The target is a DUF2750 domain-containing protein from Paracoccaceae.

Target sequence (residues written without a prefix): MANDIDPAAMAEVLSLDPEDRYWYAVARIAAAGRMWVISGEEGVLMPLSPEGFEYLPVWPHRALAQAMADLNHSGAMAAEMTLDEFRAGWLHDLADAGLRIGICPGADGAFWDCGAEEFDTTLEEERSQV

Starting antibody Fv (H: for heavy, L: for light, each chain numbered sequentially): VH: EVQLVQSGAEVKKPGASVKVSCKASGYKFTFSVISWVRQAPGQRLEWMGYIELFFGFFKYNEKFTGRVTITRDTSASTAYMELSSLRSEDTAVYYCARKMNRFFKEGQKRQEYWGQGTLVTVSS VL: DIQMTQSPSSLSASVGDRVTITCRASQDISKYLNWYQQKPGKAPKLLLYYHSKLDSGVPSRFSGSGSGTDYTLTISSLQPEDFATYFCQQKFTPPITFGGGTKVEIK

Co-folded model of the target and the binder:
Amino acid sequence: MANDIDPAAMAEVLSLDPEDRYWYAVARIAAAGRMWVISGEEGVLMPLSPEGFEYLPVWPHRALAQAMADLNHSGAMAAEMTLDEFRAGWLHDLADAGLRIGICPGADGAFWDCGAEEFDTTLEEERSQV
Amino acid sequence: EVQLVQSGAEVKKPGASVKVSCKASGYKFTFSVISWVRQAPGQRLEWMGYIELFFGFFKYNEKFTGRVTITRDTSASTAYMELSSLRSEDTAVYYCARKMNRFFKEGQKRQEYWGQGTLVTVSS
Amino acid sequence: DIQMTQSPSSLSASVGDRVTITCRASQDISKYLNWYQQKPGKAPKLLLYYHSKLDSGVPSRFSGSGSGTDYTLTISSLQPEDFATYFCQQKFTPPITFGGGTKVEIK
Repeated sequence: MANDIDPAAMAEVLSLDPEDRYWYAVARIAAAGRMWVISGEEGVLMPLSPEGFEYLPVWPHRALAQAMADLNHSGAMAAEMTLDEFRAGWLHDLADAGLRIGICPGADGAFWDCGAEEFDTTLEEERSQV
Repeated sequence: EVQLVQSGAEVKKPGASVKVSCKASGYKFTFSVISWVRQAPGQRLEWMGYIELFFGFFKYNEKFTGRVTITRDTSASTAYMELSSLRSEDTAVYYCARKMNRFFKEGQKRQEYWGQGTLVTVSS
Repeated sequence: DIQMTQSPSSLSASVGDRVTITCRASQDISKYLNWYQQKPGKAPKLLLYYHSKLDSGVPSRFSGSGSGTDYTLTISSLQPEDFATYFCQQKFTPPITFGGGTKVEIK
């Protein structure tokens, strides 16, 4: 159920510091086998961080991704990416282009990041720990 | 298609300010990073700062220490760079450059577009 | 700040020559390096990003290699339109910094 987090729970997640949001998101993405990205007419959003690296922002809930997409009134939409799709179609290209993963950014743009291959390894480790 | 058109050349006296505009067309304005770079005659390119337009944060080169301000007007699809307290060594061509905030899996599009440049001459 | 040292500062070459330009960073930049071409009176044009990836529309005679601190741009067979200044840019961390450029002139 893509929209099963309510506004109060969403605000609570967004109030976590970046490290806590990272582990919250990794656990949820690994368990659900999917994550959410921002997509617009011109493709999947790939912003630049304050530290100067380009990244794919990902969220564990549709509502979180949509709230972030709505910040600038661009009409961009949360889009589902399953881990199967990520591994089959994105992982190699992101790693080959030096693009990082930004995990559950908040409205202030703060988040923990990792490489695409490191992200996949972390998710698999989380999934194996029933 | 994608274009960045900058405001015209300017002649300024030391101590004045200059504000250069960069009007973007042919893309969704907020899906980009706008960078400002200058090139003095015979010198290397020098990065001044950028604005990431989707989330709305800025980064400045500290070498300009409070003299540079980057702003935008989203409704006009225009970015601005203002440099204050001008000195003769600020004489340069000022460029805006746009990096697309998107990724295509196949059939790559151009990653980066540049304005035509704006000559700013600072002389007494 | 990461200093970018580029060599040579200029070179003379003929159409058909293989041209090699080098760029050294003062610290490891993990392949976050771009190459640009600039002609007199014109804005720079991106050629390569992430050290070796061609921007759209850039001819395959341009190639990049390197890692760590040392990077190379190669033009395998120089064409008349390739006489220009070439420079590198690190995008590993702000402040973003550029090499001093290499002017490629007709012999």

All structures and binding outcomes here are computed predictions, with no affinity measurements behind them.

Step 1 is H:F54→D in CDR-H2. The phenylalanine rests against I38, L45, A69, N72 and A76, and its backbone hydrogen-bonds to N72. The variant is predicted to bind much more weakly, and the starting design remains the running best. No reliable bound structure emerges. Aspartate probably fails because it replaces a large nonpolar ring with a small charged group in a mostly hydrophobic pocket.

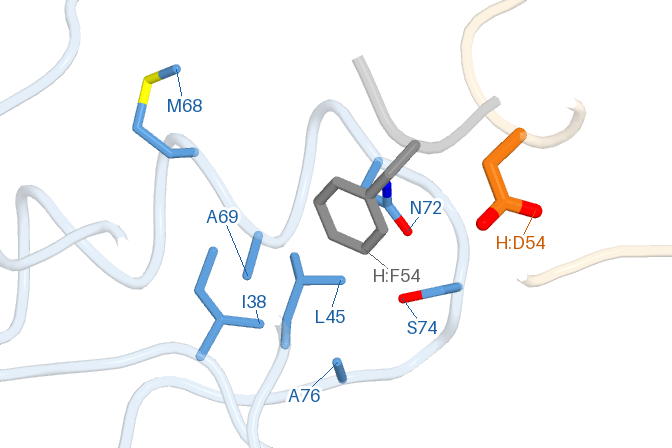
H:F54→D near I38, L45, A69, N72 and A76, with the old side chain gray, the new one orange and target residues blue. These views use one predicted model apiece and draw its polar contacts as dashes; the description keeps to bonds found in a majority of the models.

Step 2 pairs H:F31→D in CDR-H1 with L:I96→W in CDR-L3. H:F31 touches G40, L45 and A76, while L:I96 has no consistent contact with the target. The pair is predicted to bind more tightly and becomes the running best. H:D31 gives up the phenylalanine's contacts, but L:W96 reaches L48 and G52. Elsewhere, H:R102 meets L45, H:F104 meets G43, and H:R110 forms a salt bridge with E54. The larger indole may fill space that isoleucine leaves empty, though neither mutation is tested alone.

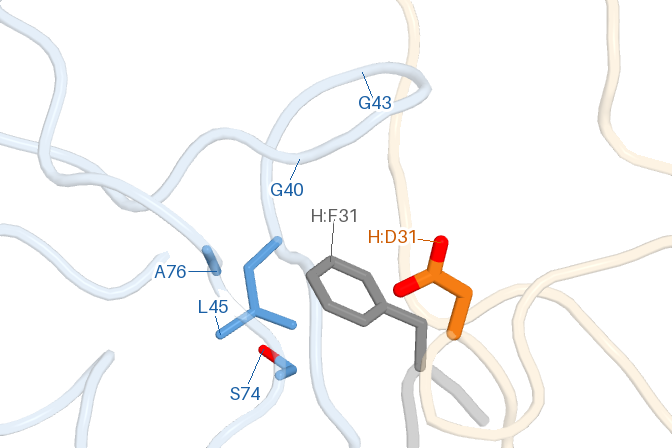
H:F31→D near G40, L45 and A76.

Step 3 combines H:F54→W with H:N101→L in CDR-H3. H:F54 occupies its pocket between I38, L45 and the helix bearing A69 and N72; H:N101 makes a backbone-to-backbone hydrogen bond with M46. Predicted binding is weaker, so both are dropped. H:W54 loses A76 and the hydrogen bond to N72. H:L101 keeps its backbone bond and adds packing against M46 and P47, while H:E52 loses P47. The indole may be too bulky, but either mutation could contribute.

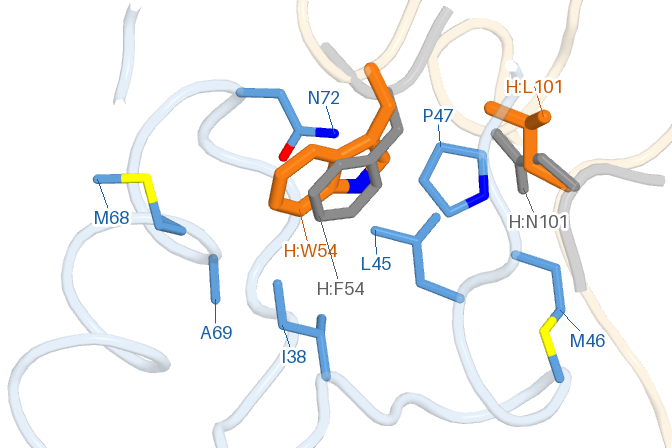
H:F54→W and H:N101→L near I38, L45, M46, P47, A69 and N72.

Step 4 takes H:F54→W alone, again replacing the ring that contacts I38, L45, A69, N72 and A76. This design is predicted to bind much more weakly than the running best and is discarded. Tryptophan keeps the bond to N72 but trades A69 and A76 for S74. H:F55 also loses M68, H:F57 loses S49 and H:F103 loses D93. The pocket seems sized for phenylalanine, with a larger ring disturbing its neighbours.

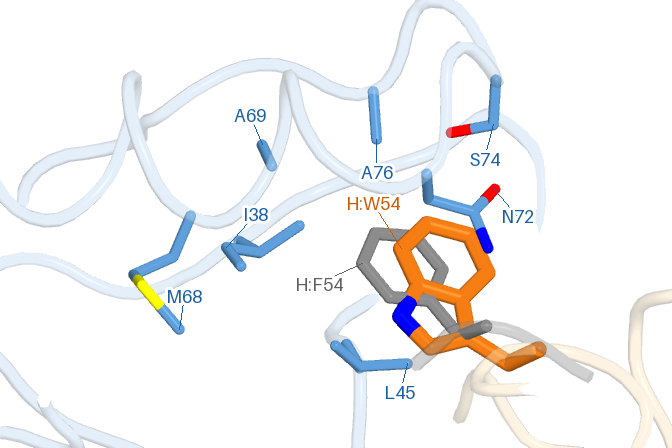
H:F54→W near I38, L45, A69, N72, S74 and A76.

Step 5 is H:R102→L in CDR-H3, where arginine lies against E42 and L45. The variant is predicted to bind about as tightly, and the running best stands. Leucine contacts P47 instead and makes a backbone hydrogen bond with M46, while H:F57 loses S49. The arginine has no salt bridge in this background, so the exchange of contacts may roughly balance.

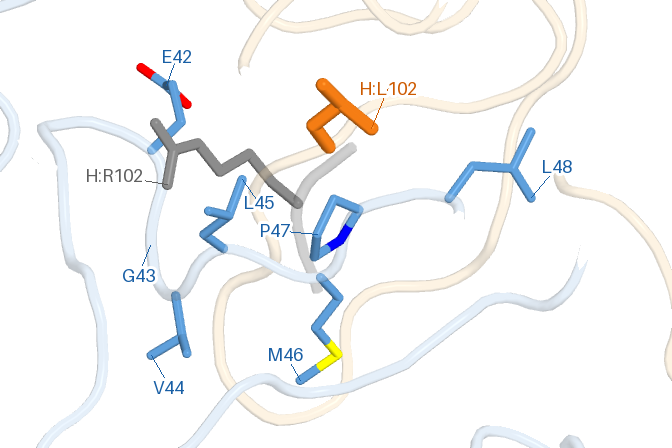
H:R102→L near E42, L45, M46 and P47.

Step 6 is H:G56→D, at a CDR-H2 glycine with no regular target contact. Tighter binding is predicted, making this the running best. The aspartate does not engage the target either, so contacts do not explain the gain. It might restrain the loop that carries H:F54, H:F55 and H:F57.

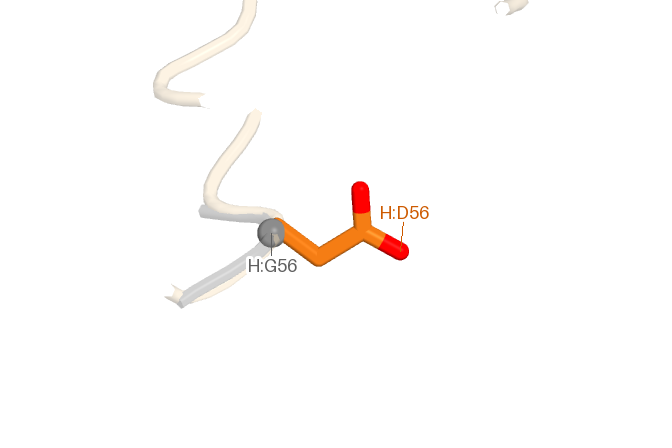
H:G56→D, with no target residue near enough to be drawn.

Step 7 is H:F57→I in CDR-H2, replacing a ring that touches S49, P50 and G109. Predicted binding is essentially unchanged, and the mutation is not kept. Isoleucine retains only P50, which suggests that a nonpolar contact with this proline supplies most of what the position offers.

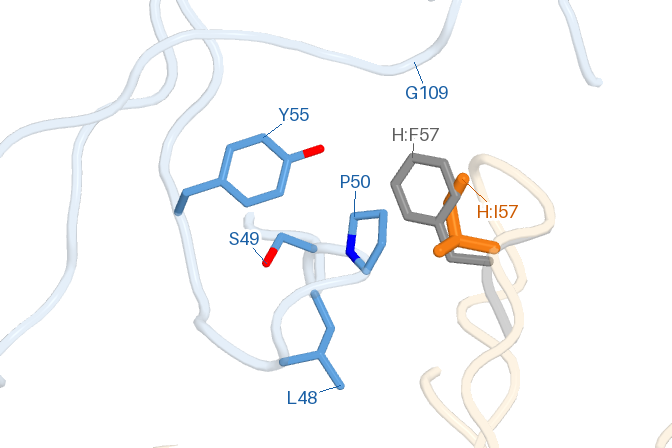
H:F57→I near S49, P50 and G109.

Step 8 joins H:K28→T in CDR-H1 with H:F103→Y in CDR-H3. H:K28 touches S74 and hydrogen-bonds to its backbone. H:F103 pairs its backbone with that of V44 and sits among M46, W90, D93, L94 and L99. The design is predicted to bind more tightly, and both mutations enter the running best. H:T28 no longer holds the target. H:Y103 keeps V44, M46 and L99, lets go of W90, D93 and L94, and gains a hydrogen bond to E54. H:N101 now touches L45, and H:R102 forms a salt bridge with E42. A hydroxyl plausibly suits a nonpolar site with a carboxylate at its edge, although the credit cannot be divided between the mutations.

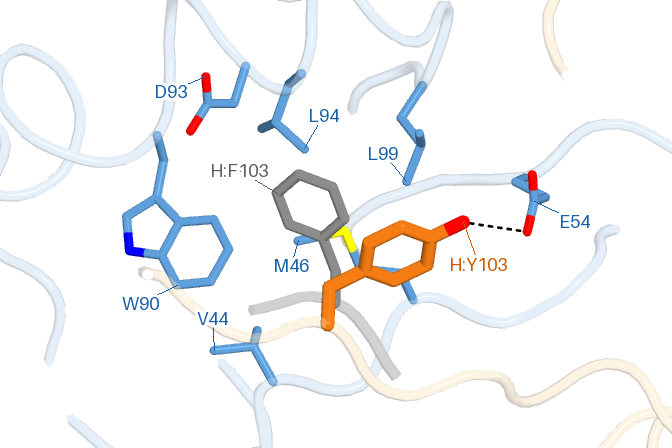
H:F103→Y near V44, M46, E54, W90 and L99.

Step 9 combines H:F57→I with H:K105→P in CDR-H3. H:F57 now contacts P50, D108 and G109, and H:K105 lies against the helical residues G89 and W90. The pair is predicted to bind more weakly and is set aside. H:I57 keeps P50 and G109, but H:P105 leaves the helix and only grazes E42. Despite new contacts from H:F55 and H:R102, H:E52 loses P47 and its bond to L48, and the H:K99 salt bridge with E54 disappears. Since H:F57→I is neutral on the earlier background, proline is the likelier cause, lacking lysine's reach and constraining the loop.

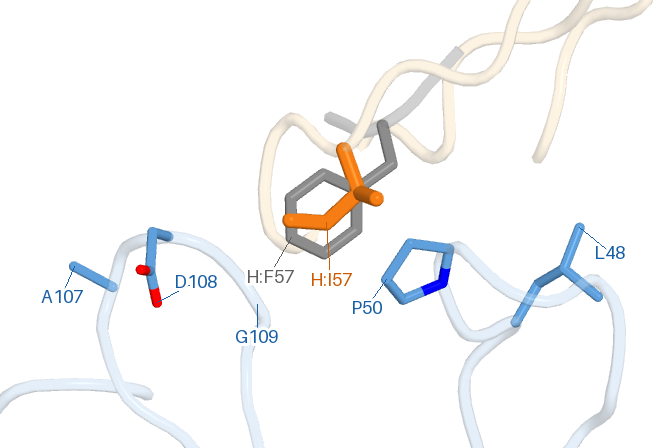
H:F57→I near P50, D108 and G109.

Step 10 pairs H:F54→W with H:F104→K in CDR-H3. H:F54 fills its usual pocket, and H:F104 covers E42 and G43. The prediction is weaker binding, leaving the running best unchanged. H:W54 loses A69 and the bond to N72, and H:K104 touches only E42. H:F55 again loses M68, and the links from H:R102 to E42 and H:Y103 to E54 break. This fits the poor showing of tryptophan alone, though lysine's share is unknown.

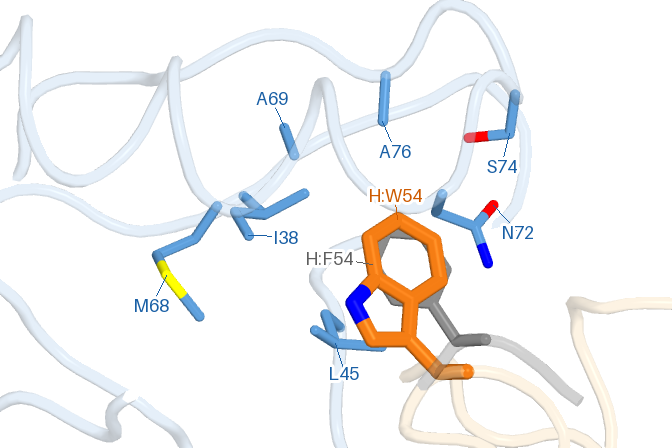
H:F54→W near I38, L45, M68, A69, N72 and A76.

Step 11 combines H:K105→P with L:P94→L in CDR-L3. The lysine contacts G89 and W90, and L:P94 contacts E51 and G52. This variant is predicted to bind much more weakly, and neither mutation is retained. L:L94 keeps the same partners, while H:P105 merely brushes E42 and W90. H:T30, H:K59 and H:M100 gain contacts, but H:E52 loses P47 and L48, and H:F54 loses A69. Adding a proline to one loop and removing one from another may reshape both; their effects are not separated.

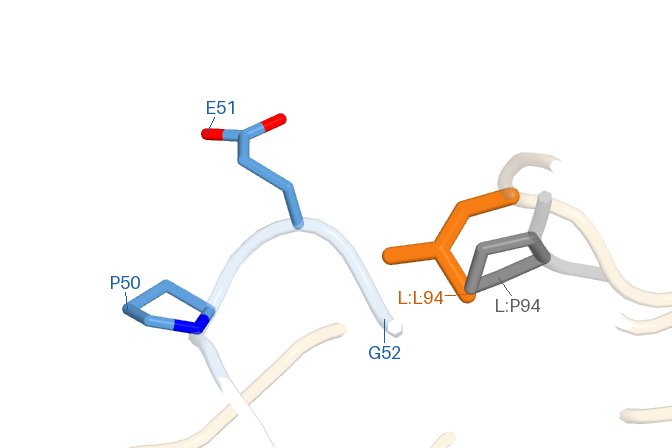
L:P94→L near P50, E51 and G52.

Step 12 is H:E106→G, at a CDR-H3 position with no persistent target contact. The design is predicted to bind more weakly and is dropped. Glycine comes just within reach of D93, and H:Y103 gains W90 and L94. However, H:N101 loses L45, and H:R102 loses G43 and its salt bridge with E42. Glycine's flexibility may unsettle the loop that positions these residues.

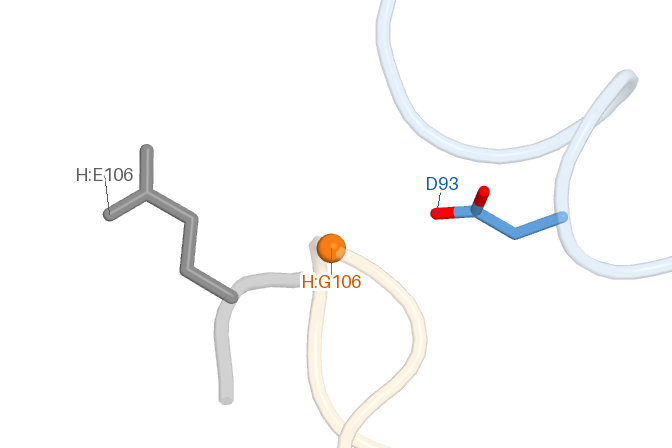
H:E106→G near D93.

Step 13 makes two CDR-H2 mutations, H:E52→V and H:F54→T. H:E52 touches P47 and hydrogen-bonds to the backbone of L48, while H:F54 occupies the pocket by I38 and L45. Much weaker binding is predicted, and the running best stays. The complex cannot be modelled with confidence. Valine has no side-chain group for hydrogen bonding, and threonine is probably too small for the pocket; either could be responsible.

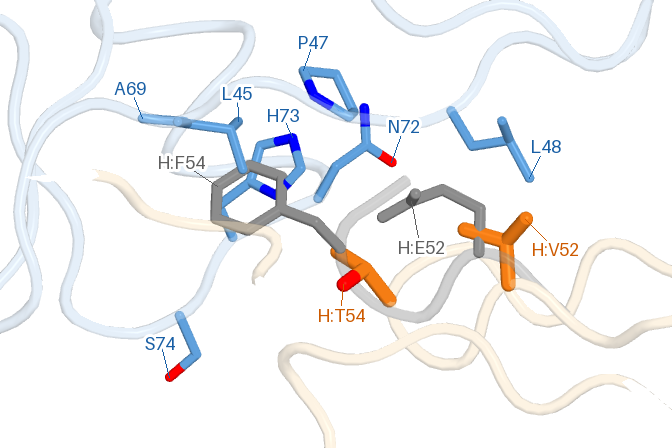
H:F54→T and H:E52→V near L45, P47, L48, A69 and N72.

Step 14 is H:N101→L alone. The asparagine touches L45 and pairs its backbone with that of M46. The variant is predicted to bind more weakly and is not kept. Leucine preserves the backbone bond and exchanges L45 for M46 and P47. As in step 3, H:E52 loses P47; here its bond to L48 and the H:R102 salt bridge go too. Leucine may compete with H:E52 for space beside P47.

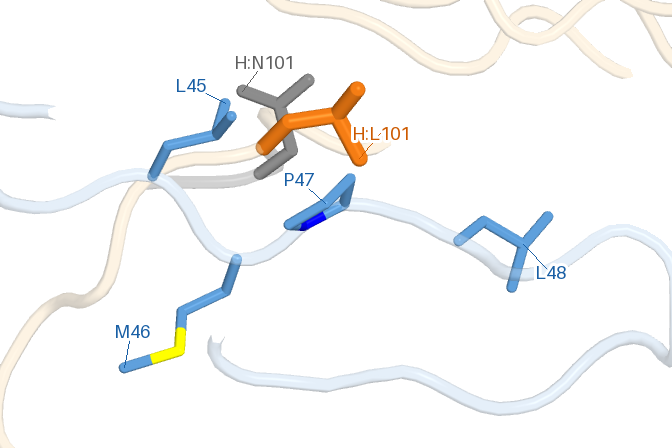
H:N101→L near L45, M46, P47 and L48.

Step 15 pairs H:N101→L with H:F104→K, replacing the residues that contact L45 and M46, and E42 and G43, respectively. The pair is predicted to bind about as tightly as the running best, which stays in place. H:L101 touches L45 and P47 and keeps its bond to M46. H:K104 contacts E42 and hydrogen-bonds to the backbone of E41. H:E52 and H:R102 suffer the same losses as in step 14, so lysine appears to offset leucine's cost, perhaps because it suits this acidic loop.

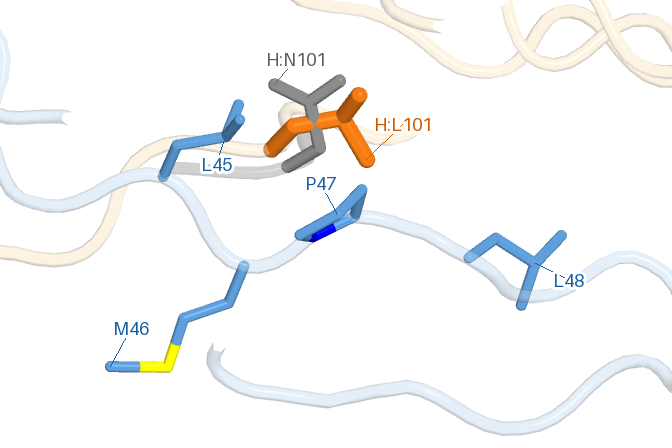
H:N101→L near L45, M46, P47 and L48.

Step 16 is H:R102→T. Arginine now lies along E42, G43 and L45, with a salt bridge to E42 and a hydrogen bond to the backbone of G43. Predicted binding is weaker, so the mutation is dropped. Threonine touches E42 through L45 and hydrogen-bonds to the backbone of E42, and H:T28 gains bonds to E41 and E42. But the salt bridge is gone, H:D31 comes close to the like-charged E42, and H:E52 loses its bond to L48. Charge probably matters more here than in step 5, where there is no salt bridge to lose.

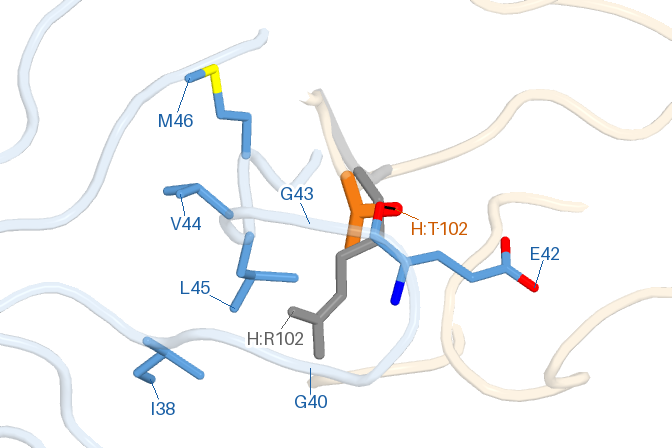
H:R102→T near E42, G43, V44 and L45.

The overall best is the step 8 design, carrying H:K28→T, H:F31→D, H:G56→D, H:F103→Y and L:I96→W. It is predicted to bind much more tightly than the start, with a confidently modelled interface.

Its sequence: VH: EVQLVQSGAEVKKPGASVKVSCKASGYTFTDSVISWVRQAPGQRLEWMGYIELFFDFFKYNEKFTGRVTITRDTSASTAYMELSSLRSEDTAVYYCARKMNRYFKEGQKRQEYWGQGTLVTVSS VL: DIQMTQSPSSLSASVGDRVTITCRASQDISKYLNWYQQKPGKAPKLLLYYHSKLDSGVPSRFSGSGSGTDYTLTISSLQPEDFATYFCQQKFTPPWTFGGGTKVEIK

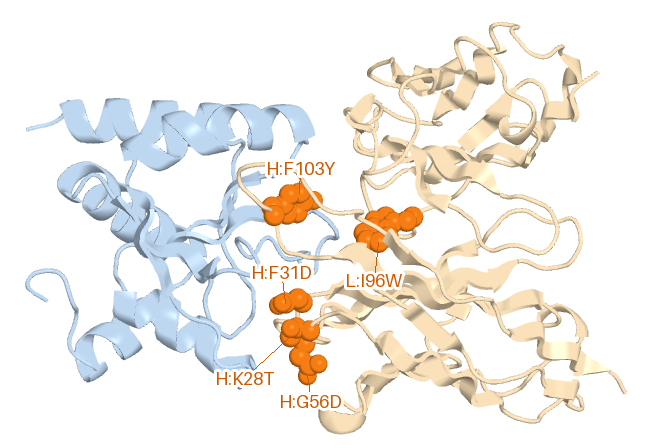
The whole final complex, with the target pale blue, the binder pale orange and side chains that differ from the start as orange spheres.

The predictions favor a binder that follows the target loop from E42 to G52 and fills the nonpolar sites beside it. The clearest preference is phenylalanine at H:54, among I38, L45, A69, N72 and A76. Next to it, H:F55 covers L45, P47 and M68, H:E52 hydrogen-bonds to L48, and either phenylalanine or isoleucine at H:57 serves P50. H:N101 and H:Y103 pair their backbones with M46 and V44. Acidic E42 and E54 are met by H:R102, H:K99 and the H:Y103 hydroxyl, while H:K105 reaches W90. On the light chain, L:W96 contacts L48 and G52, and L:Y32, L:Y50 and L:K53, none of them varied, cover D96 to G98. The tyrosine at H:103 and tryptophan at L:96 are supported only as parts of pairs, whereas aspartate at H:56 helps alone without touching the target.

The predictions disfavor small, charged or oversized replacements at H:54, leucine alone at H:101, threonine at H:102, glycine at H:106 and, less certainly, proline at H:105. Extra contacts at a mutated position often come with losses at its neighbours, so the favored designs are those that preserve the surrounding packing and polar links.